# Shaping a nanobody against a Mameliella Apple domain-containing protein

The target is an Apple domain-containing protein from Mameliella, possibly just one domain of it. Its binding site combines an acidic loop, a helix, and a strand near the C-terminus.

Target sequence: MKRFSTLAAAALICFSAPAFAEDAPEKCWQSAVSTILSNDNDNHTGYATCLAACEADEACAAWNFRPHSFDSSMAGHCQLLGDVYKTEASDRAFCGKIAR

Starting nanobody (VHH): EVQLVESGGGLVQPGGSLTLSCAASGFTFSRFFMAWYRQAPGKKRELVAGIYSNGNPFYMDSVKGRFTISRDNAKNSVYLQMNSLRAEDTAVYYCATILRSGGLTRFVWGQGTLVTVSS

Here is the predicted structure of the unmutated complex.
């Protein structure tokens, strides 16, 4: 009687998950070289809609979002940039660059 | 490879309901923001609703109160319950997530599912 073990499926368990951050973007603020596309203090209560606004604008290379300083459920500051001079750590804001 | 596969689109009458589903694979689904976008003919693709990894949802004003986004991390799936549908909701609906690589943020899109709202 041939006894083949079909335990080969266990070999695939060793792959590690990607080391990327979850849905929380880096806590940072970016400075422009020359091009600030917009500042919107009225329409964004979270970083995801700010990021989406950057994605929708082909001129947008980067975005910054600072939640409302007193109540994070209120609209914060969404800034869209056409260029980036530097990125600095921030305890109070989120930022990112868009790859296209 | 990251894949997002939408389903559940179809033809529906105004005032009707549909549930869209998005099956995700190739990444640790429970750690990632998920969204629904839509694109009507001749228009730019627009955000509809999103859901953070902690389950906190948000909606664009045009769908607030009518649509509900949810996720099931055990099934690697995100859903869009669409109620009180209107003709202006006619579009291809896309599931999306955000990946970061090399300091850059990249959107990943599904292939889309067509929703037609017509009397």
């Amino acid at each position: 009687m041939k006894r083949f073990s079909t335990l080969a499926a266990a070999a695939l368990i060793c792959f590690s998950a990607p080391a990327f951050a979850e849905d929380a973007p880096e806590k940072c603020w970016q400075s422009a070289v020359s091009t600030i596309l917009s500042n919107d203090n009225d329409n964004h209560t979270g970083y995801a809609t700010c990021l989406a606004a950057c994605e929708a604008d082909e001129a947008c290379a980067a975005w910054n979002f600072r939640p409302h300083s007193f109540d994070s459920s209120m609209a914060g500051h969404c800034q869209l940039l056409g260029d980036v001079y530097k990125t600095e750590a921030s305890d109070r804001a989120f930022c990112g660059k868009i790859a296209r | 490879e990251v894949q997002l596969v939408e389903s559940g689109g179809g033809l529906v009458q105004p005032g009707g309901s549909l549930t869209l589903s998005c099956a995700a694979s190739g990444f640790t689904f429970s750690r990632f923001f998920m969204a629904w976008y839509r694109q009507a003919p001749g228009k730019k693709r627009e955000l509809v609703a999103g859901i953070y990894s902690n389950g906190n949802p948000f909606y664009m004003d045009s769908v607030k109160g009518r649509f509900t986004i949810s996720r099931d991390n055990a099934k690697n799936s995100v859903y869009l319950q669409m109620n009180s549908l209107r003709a202006e909701d006619t579009a291809v609906y896309y599931c999306a997530t955000i990946l970061r690589s090399g300091g850059l943020t990249r959107f990943v899109w599904g292939q889309g599912t067509l929703v037609t709202v017509s009397s």

Every structure and every effect on binding here comes from computation rather than experiment. Numbering runs sequentially along each chain, without an antibody scheme. Each round changes the parent sequence, meaning the best binder so far.

## The CDR loops against the helix and acidic loop

Q: Binder Phe58, in CDR2, rests against target Ala48 and Thr49. What does p.Phe58Tyr do?

A: Computed binding goes down, and no reliable pose emerges. The added hydroxyl may fit poorly against the helix.

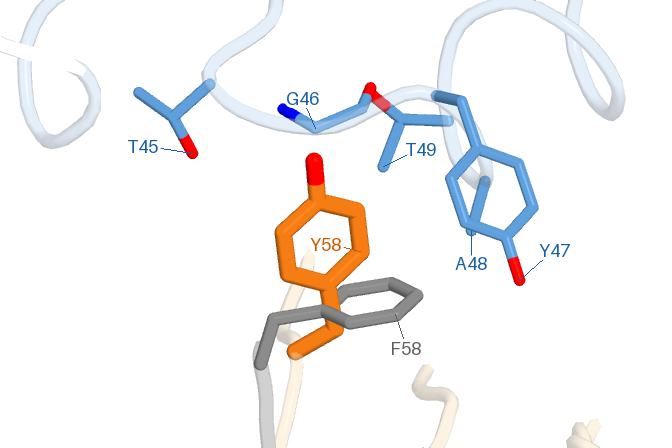
Change p.Phe58Tyr near target Ala48 and Thr49, with the old side chain gray, the new one orange and target residues blue. Only one of the repeated predictions is pictured each time, with dashes for its possible hydrogen bonds; the discussion ignores those that don't recur across predictions.

Q: In CDR3, binder Arg100 touches target Pro25 and hydrogen-bonds to the target's Ala24 backbone. How does p.Arg100Gly fare?

A: It scores level with the parent sequence and is not kept. Those contacts vanish, but the pose shifts and binder Gly103 gains a backbone hydrogen bond with target Lys97, perhaps compensating.

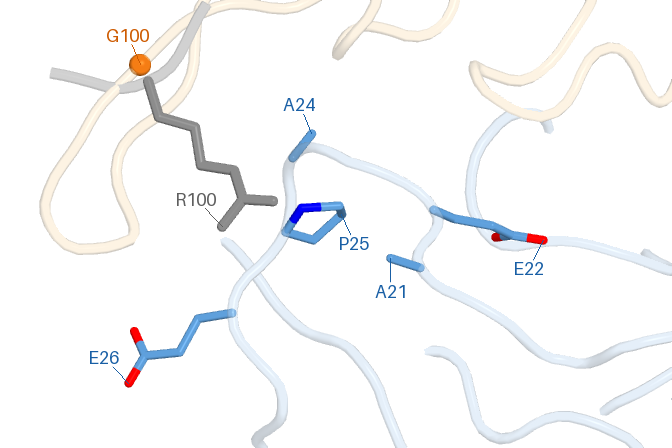
Change p.Arg100Gly beside target Ala24 and Pro25.

Q: Binder Tyr52 lies against target Tyr47 and Ala48, hydrogen-bonding to the latter's backbone. What follows from p.Tyr52Asn?

A: The variant is predicted to bind far worse and cannot be placed with confidence. Asparagine is probably too short to replace the ring and its hydrogen bond.

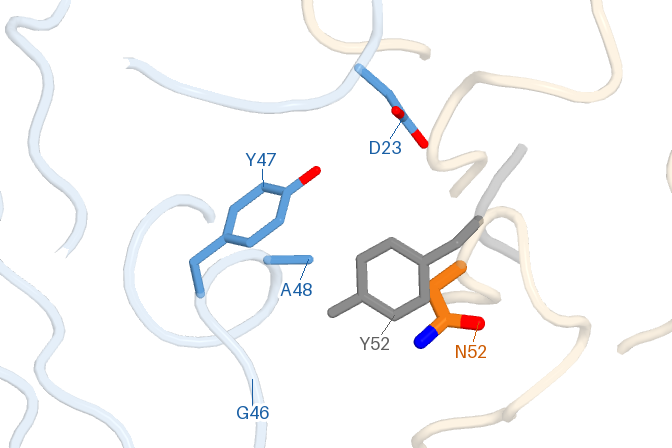
Change p.Tyr52Asn beside target Tyr47 and Ala48.

Q: Binder Phe33, in CDR1, also meets target Ala48. What about p.Phe33Asn?

A: It scores far below the parent sequence, with no dependable pose. A small polar amide likely covers the alanine's methyl group poorly.

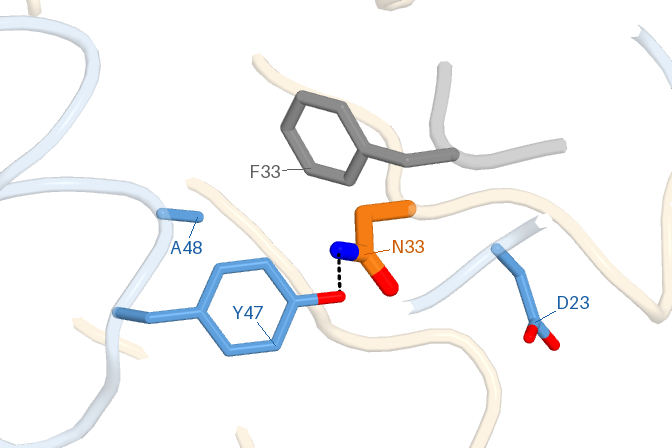
Change p.Phe33Asn near target Asp23, Tyr47 and Ala48.

Q: Binder Arg31 shares a backbone hydrogen bond with target Asp23, while binder Phe33 touches target Ala48. What does p.Arg31Tyr + p.Phe33Tyr bring?

A: The pair is predicted to bind better and enters the parent sequence. Both contacts survive in a shifted pose, binder Tyr31 reaches target Ala21, and the binder's framework Leu47 meets target Ala52. Extra nonpolar packing may explain the gain, though neither change can be credited alone.

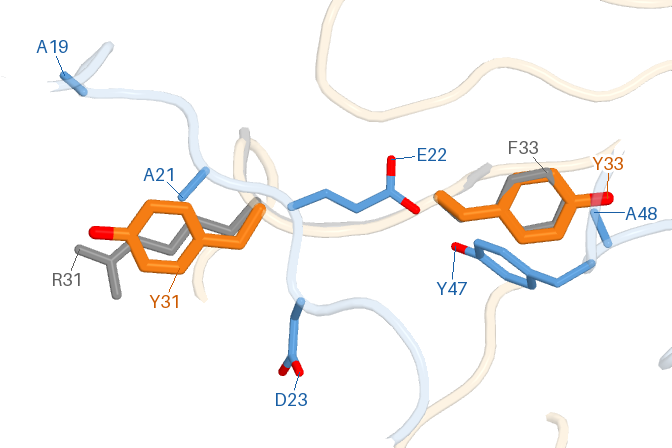
Changes p.Arg31Tyr + p.Phe33Tyr near target Ala21, Asp23 and Ala48.

## CDR3 along the strand and helix

Q: Binder Arg106 leans on target Ala99. Does p.Arg106Gln matter?

A: Computed binding holds steady, and arginine stays. Glutamine makes the same contact, suggesting the charge is dispensable.

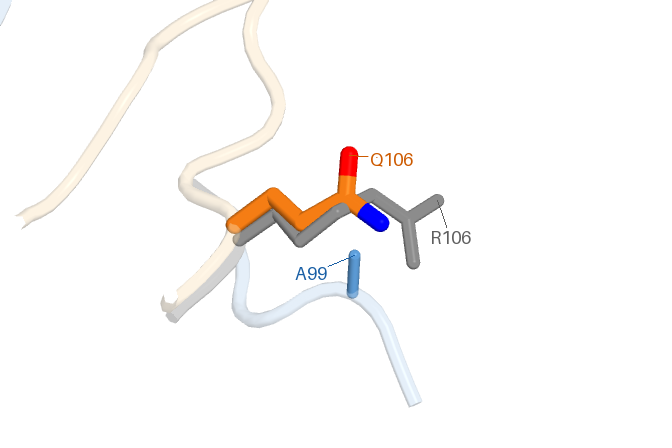
Change p.Arg106Gln beside target Ala99.

Q: Binder Thr105 touches target Leu51 and pairs backbone to backbone with target Lys97 and Ala99. What comes of p.Thr105Val?

A: It is expected to enhance affinity and is carried forward. The backbone bonds persist, and no new contact explains the gain. A methyl in place of the hydroxyl may suit the nonpolar surroundings.

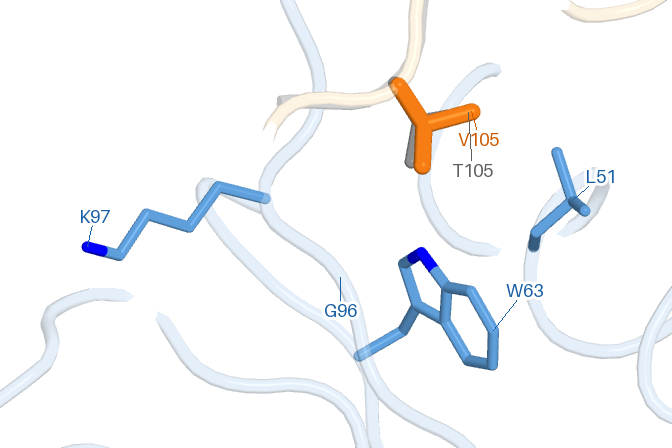
Change p.Thr105Val near target Leu51, Trp63 and Lys97.

Q: Binder Ser101 has no stable contact with the target. What does p.Ser101Arg do?

A: It scores below the parent sequence. The arginine finds no lasting partner either, although binder Arg100 gains contacts with target Asp23. The contacts leave the drop unexplained.

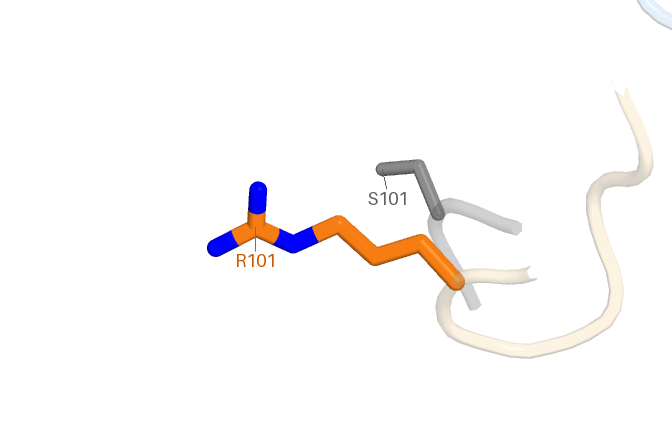
Change p.Ser101Arg, with no target residue near enough to draw.

Q: Binder Phe107 sits against target Leu51 and Glu55. How does p.Phe107Tyr compare?

A: Computed binding goes up, and tyrosine joins the parent sequence. It touches the same residues, so the reason is uncertain. A ring with a polar tip may suit this boundary between nonpolar and charged surface.

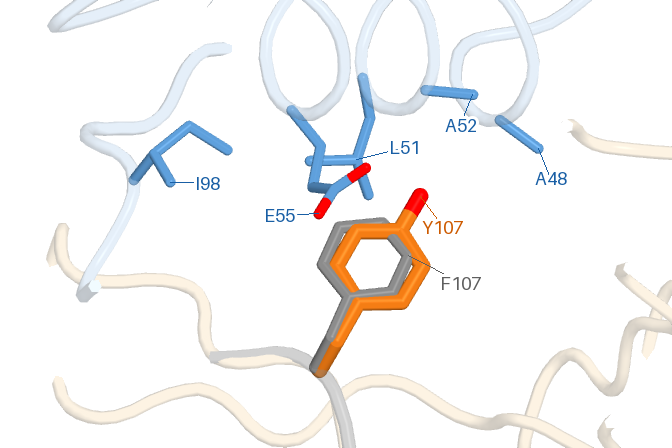
Change p.Phe107Tyr beside target Leu51 and Glu55.

Q: Binder Ile98 contacts target Pro25 and Leu51, and binder Tyr107 covers target Leu51 and Glu55. What happens with p.Ile98Val + p.Tyr107Leu?

A: The pair is expected to reduce affinity greatly. Valine loses target Pro25, leucine loses target Leu51, and binder Ser53 loses its backbone bond to target Glu22. The smaller side chains probably leave gaps, but their effects cannot be separated.

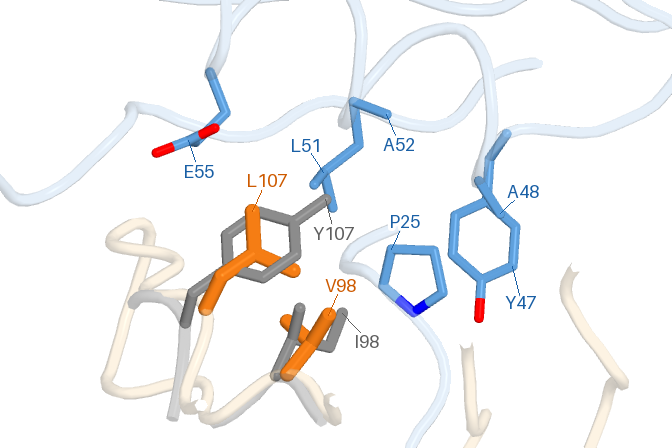
Changes p.Ile98Val + p.Tyr107Leu near target Pro25, Leu51 and Glu55.

Q: What if p.Tyr107Trp replaces the binder's ring over target Leu51 and Glu55?

A: The variant scores far below the parent sequence, and its placement is uncertain. The double ring may be too bulky here.

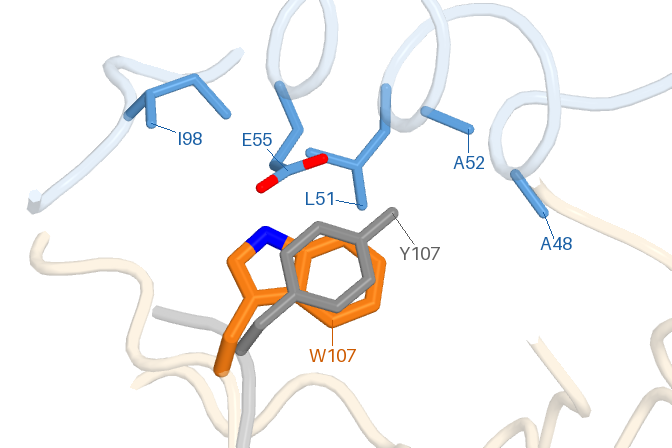
Change p.Tyr107Trp laid onto the earlier pose, near target Leu51 and Glu55.

## Around the acidic loop, strand and helix

Q: Binder Ser53 nestles against target Glu22, hydrogen-bonding through both backbone and side chain. What does p.Ser53Arg do?

A: It is predicted to bind worse. Arginine forms a salt bridge with target Asp23 while binder Arg100 loses its own, and binder Leu99 meets target Phe20. The new bridge seems merely to replace an old one, at the cost of serine's bonds.

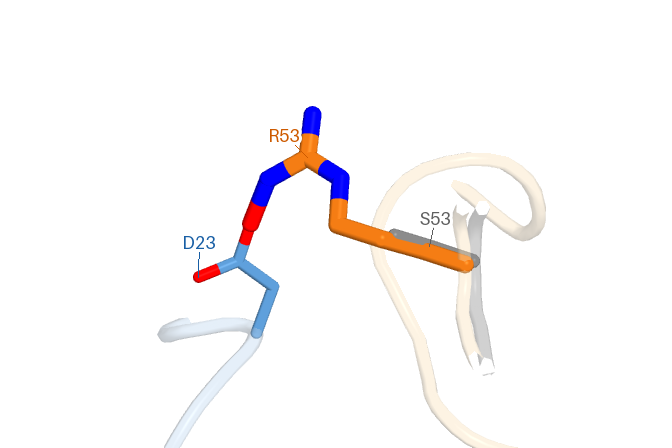
Change p.Ser53Arg near target Asp23, with the old binder laid onto the new pose.

Q: Binder Tyr31 contacts target Ala21 and Asp23, while binder Val105 now touches target Leu51 besides pairing with the strand. What results from p.Tyr31Arg + p.Val105Tyr?

A: Computed binding is about unchanged, so the parent sequence stands. Both positions keep their backbone bonds. The new tyrosine adds target Pro25, Trp63 and Gly96, plus a hydrogen bond to the target's Glu26 backbone. The arginine trades target Ala21 for target Glu22, to which binder Ser53 loses its hydrogen bonds. Gains and losses may cancel.

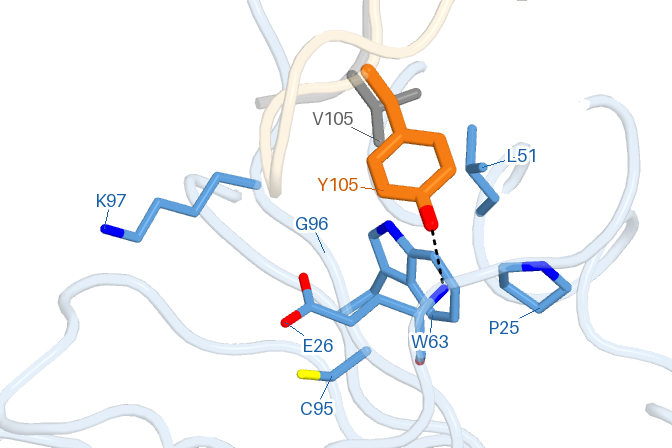
Change p.Val105Tyr among target Pro25, Glu26, Leu51, Trp63 and Gly96.

Q: How does p.Ser53Asn fare in place of the binder serine that bonds to target Glu22?

A: It scores below the parent sequence. Asparagine holds no stable contact, binder Ile98 leaves target Pro25, and binder Arg100 loses its bridge to target Asp23. As with arginine, a larger side chain seems to unsettle the loop.

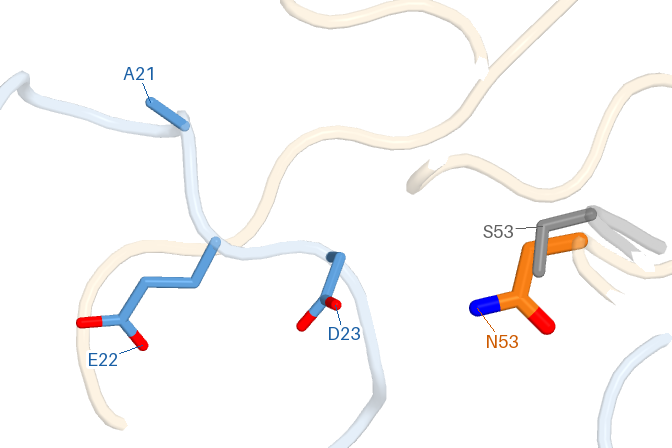
Change p.Ser53Asn near target Ala21, Glu22 and Asp23.

Q: Binder Tyr107 spans target Leu51 and Glu55. What is the effect of p.Tyr107Arg?

A: Computed binding goes down sharply. Arginine forms a salt bridge with target Glu55 but abandons target Leu51, and contacts along the acidic loop rearrange. Charge pairing apparently cannot replace the ring's packing.

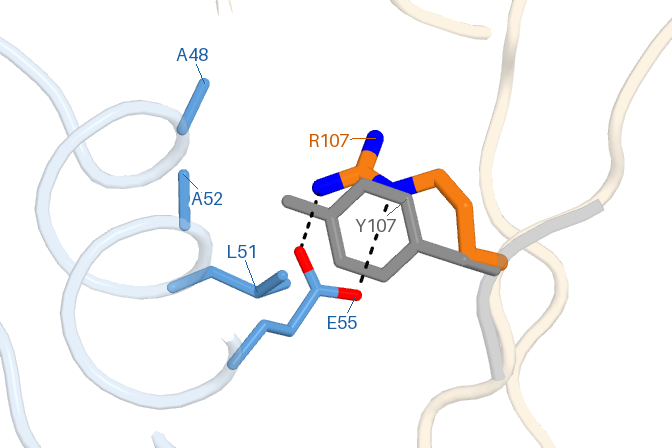
Change p.Tyr107Arg beside target Leu51 and Glu55.

Q: Binder Tyr33 rests on target Ala48, and binder Leu104 on target Lys97. What about p.Tyr33Arg + p.Leu104Asp?

A: The pair is predicted to bind far worse. In a different pose, arginine has no steady partner and aspartate hydrogen-bonds to the target's Lys97 backbone. Either new charge, or both, may disrupt nonpolar packing.

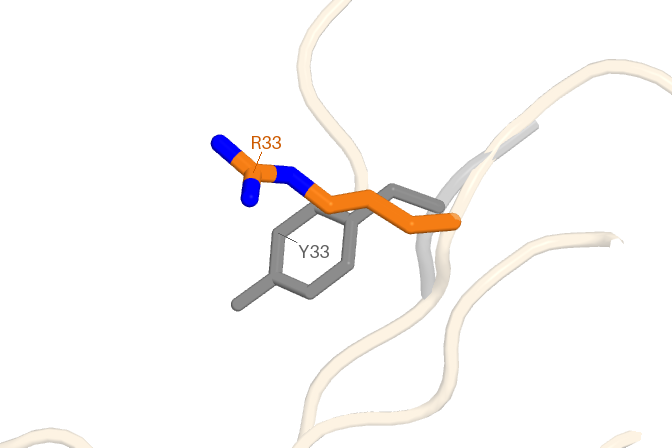
Change p.Tyr33Arg, with the old binder laid onto the new pose and no target residue near enough to draw.

Q: Binder Gly103 shares a backbone hydrogen bond with target Lys97. What does p.Gly103Trp do?

A: It scores about level, and glycine stays. Tryptophan keeps the bond and reaches target Glu26, Cys28 and Thr87, while binder Arg100 gains a salt bridge with target Glu26. Why these additions bring no clear benefit is not evident.

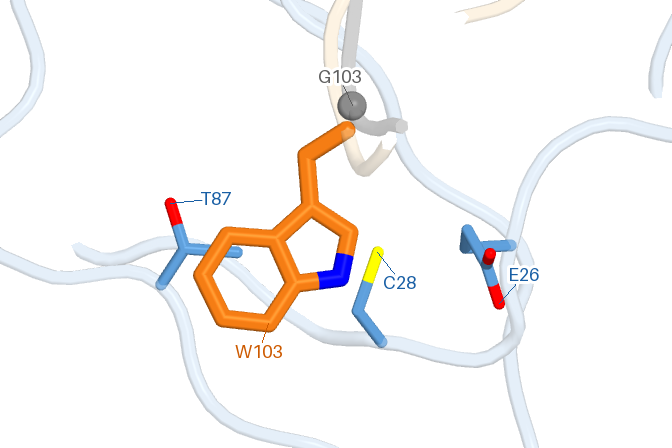
Change p.Gly103Trp near target Glu26, Cys28 and Thr87.

Q: Binder Tyr31 covers target Ala21 and bonds to the target's Asp23 backbone. What follows from p.Tyr31Asn?

A: It is expected to reduce affinity. The backbone bond remains, but contact with target Ala21 goes, binder Phe32 leaves target Asp23, and binder Ser53 loses its bonds to target Glu22. The ring may help seat this loop.

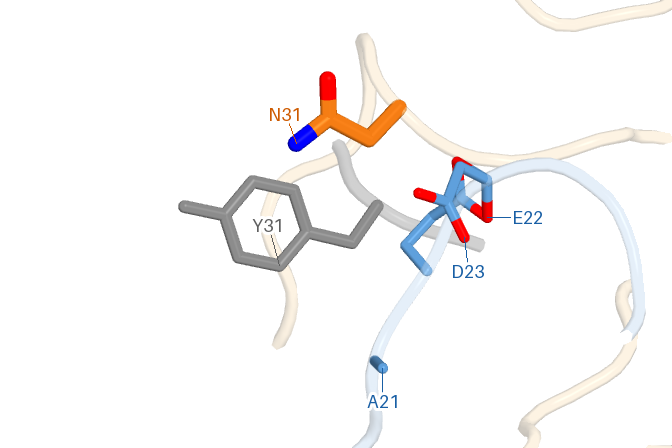
Change p.Tyr31Asn near target Ala21, Glu22 and Asp23.

Q: Where binder Tyr107 meets target Leu51 and Glu55, how does p.Tyr107His fare?

A: It scores far below the parent sequence. Histidine hydrogen-bonds to target Glu55 but loses the packing, probably because its ring is smaller and more polar.

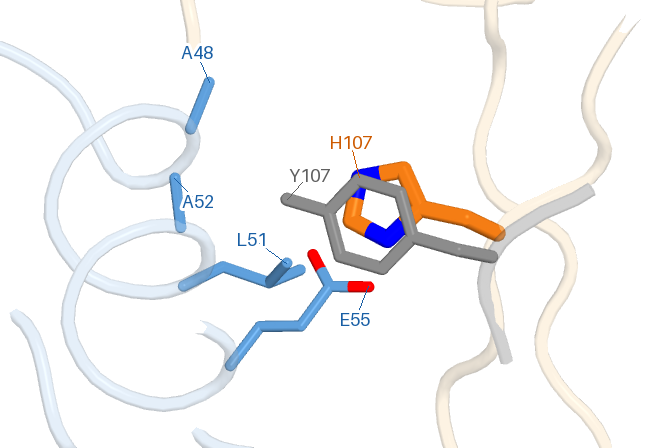
Change p.Tyr107His beside target Leu51 and Glu55.

## The whole interface

The best design carries p.Arg31Tyr + p.Phe33Tyr + p.Thr105Val + p.Phe107Tyr. It is predicted to bind far better than the starting nanobody, with a confidently modelled interface.

Final sequence: EVQLVESGGGLVQPGGSLTLSCAASGFTFSYFYMAWYRQAPGKKRELVAGIYSNGNPFYMDSVKGRFTISRDNAKNSVYLQMNSLRAEDTAVYYCATILRSGGLVRYVWGQGTLVTVSS

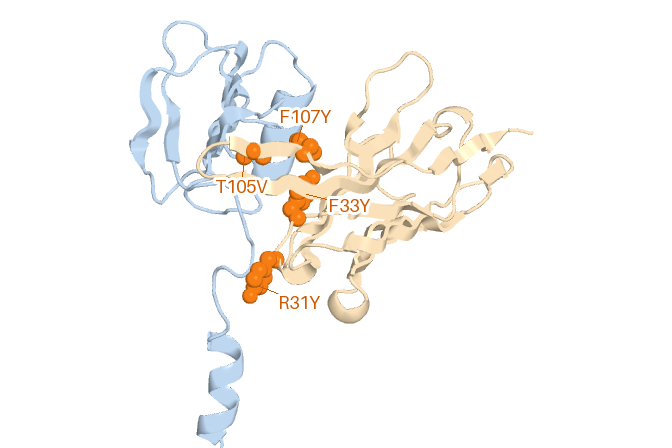
The final complex, with the target pale blue, the binder pale orange and side chains that differ from the start as orange spheres.

The predictions favor aromatic cover for the target helix: binder Tyr33, Tyr52 and Phe58 around target Ala48, and binder Tyr107 across target Leu51 and Glu55. Binder position 107 prefers tyrosine to phenylalanine, while tryptophan, histidine and arginine score far lower. Asparagine at binder positions 33 or 52 and tyrosine at 58 are also disfavored.

At the acidic loop, the models favor small, hydrogen-bonding binder Ser53 over arginine or asparagine, and binder Tyr31 over asparagine, with binder Ile98 linking loop and helix. Along the strand, they favor CDR3 backbone pairing, with valine rather than threonine at binder position 105. Binder positions 100, 103 and 106 tolerate the changes tried. Overall, the predictions favor preserving close packing and avoiding salt bridges that come at the expense of existing contacts.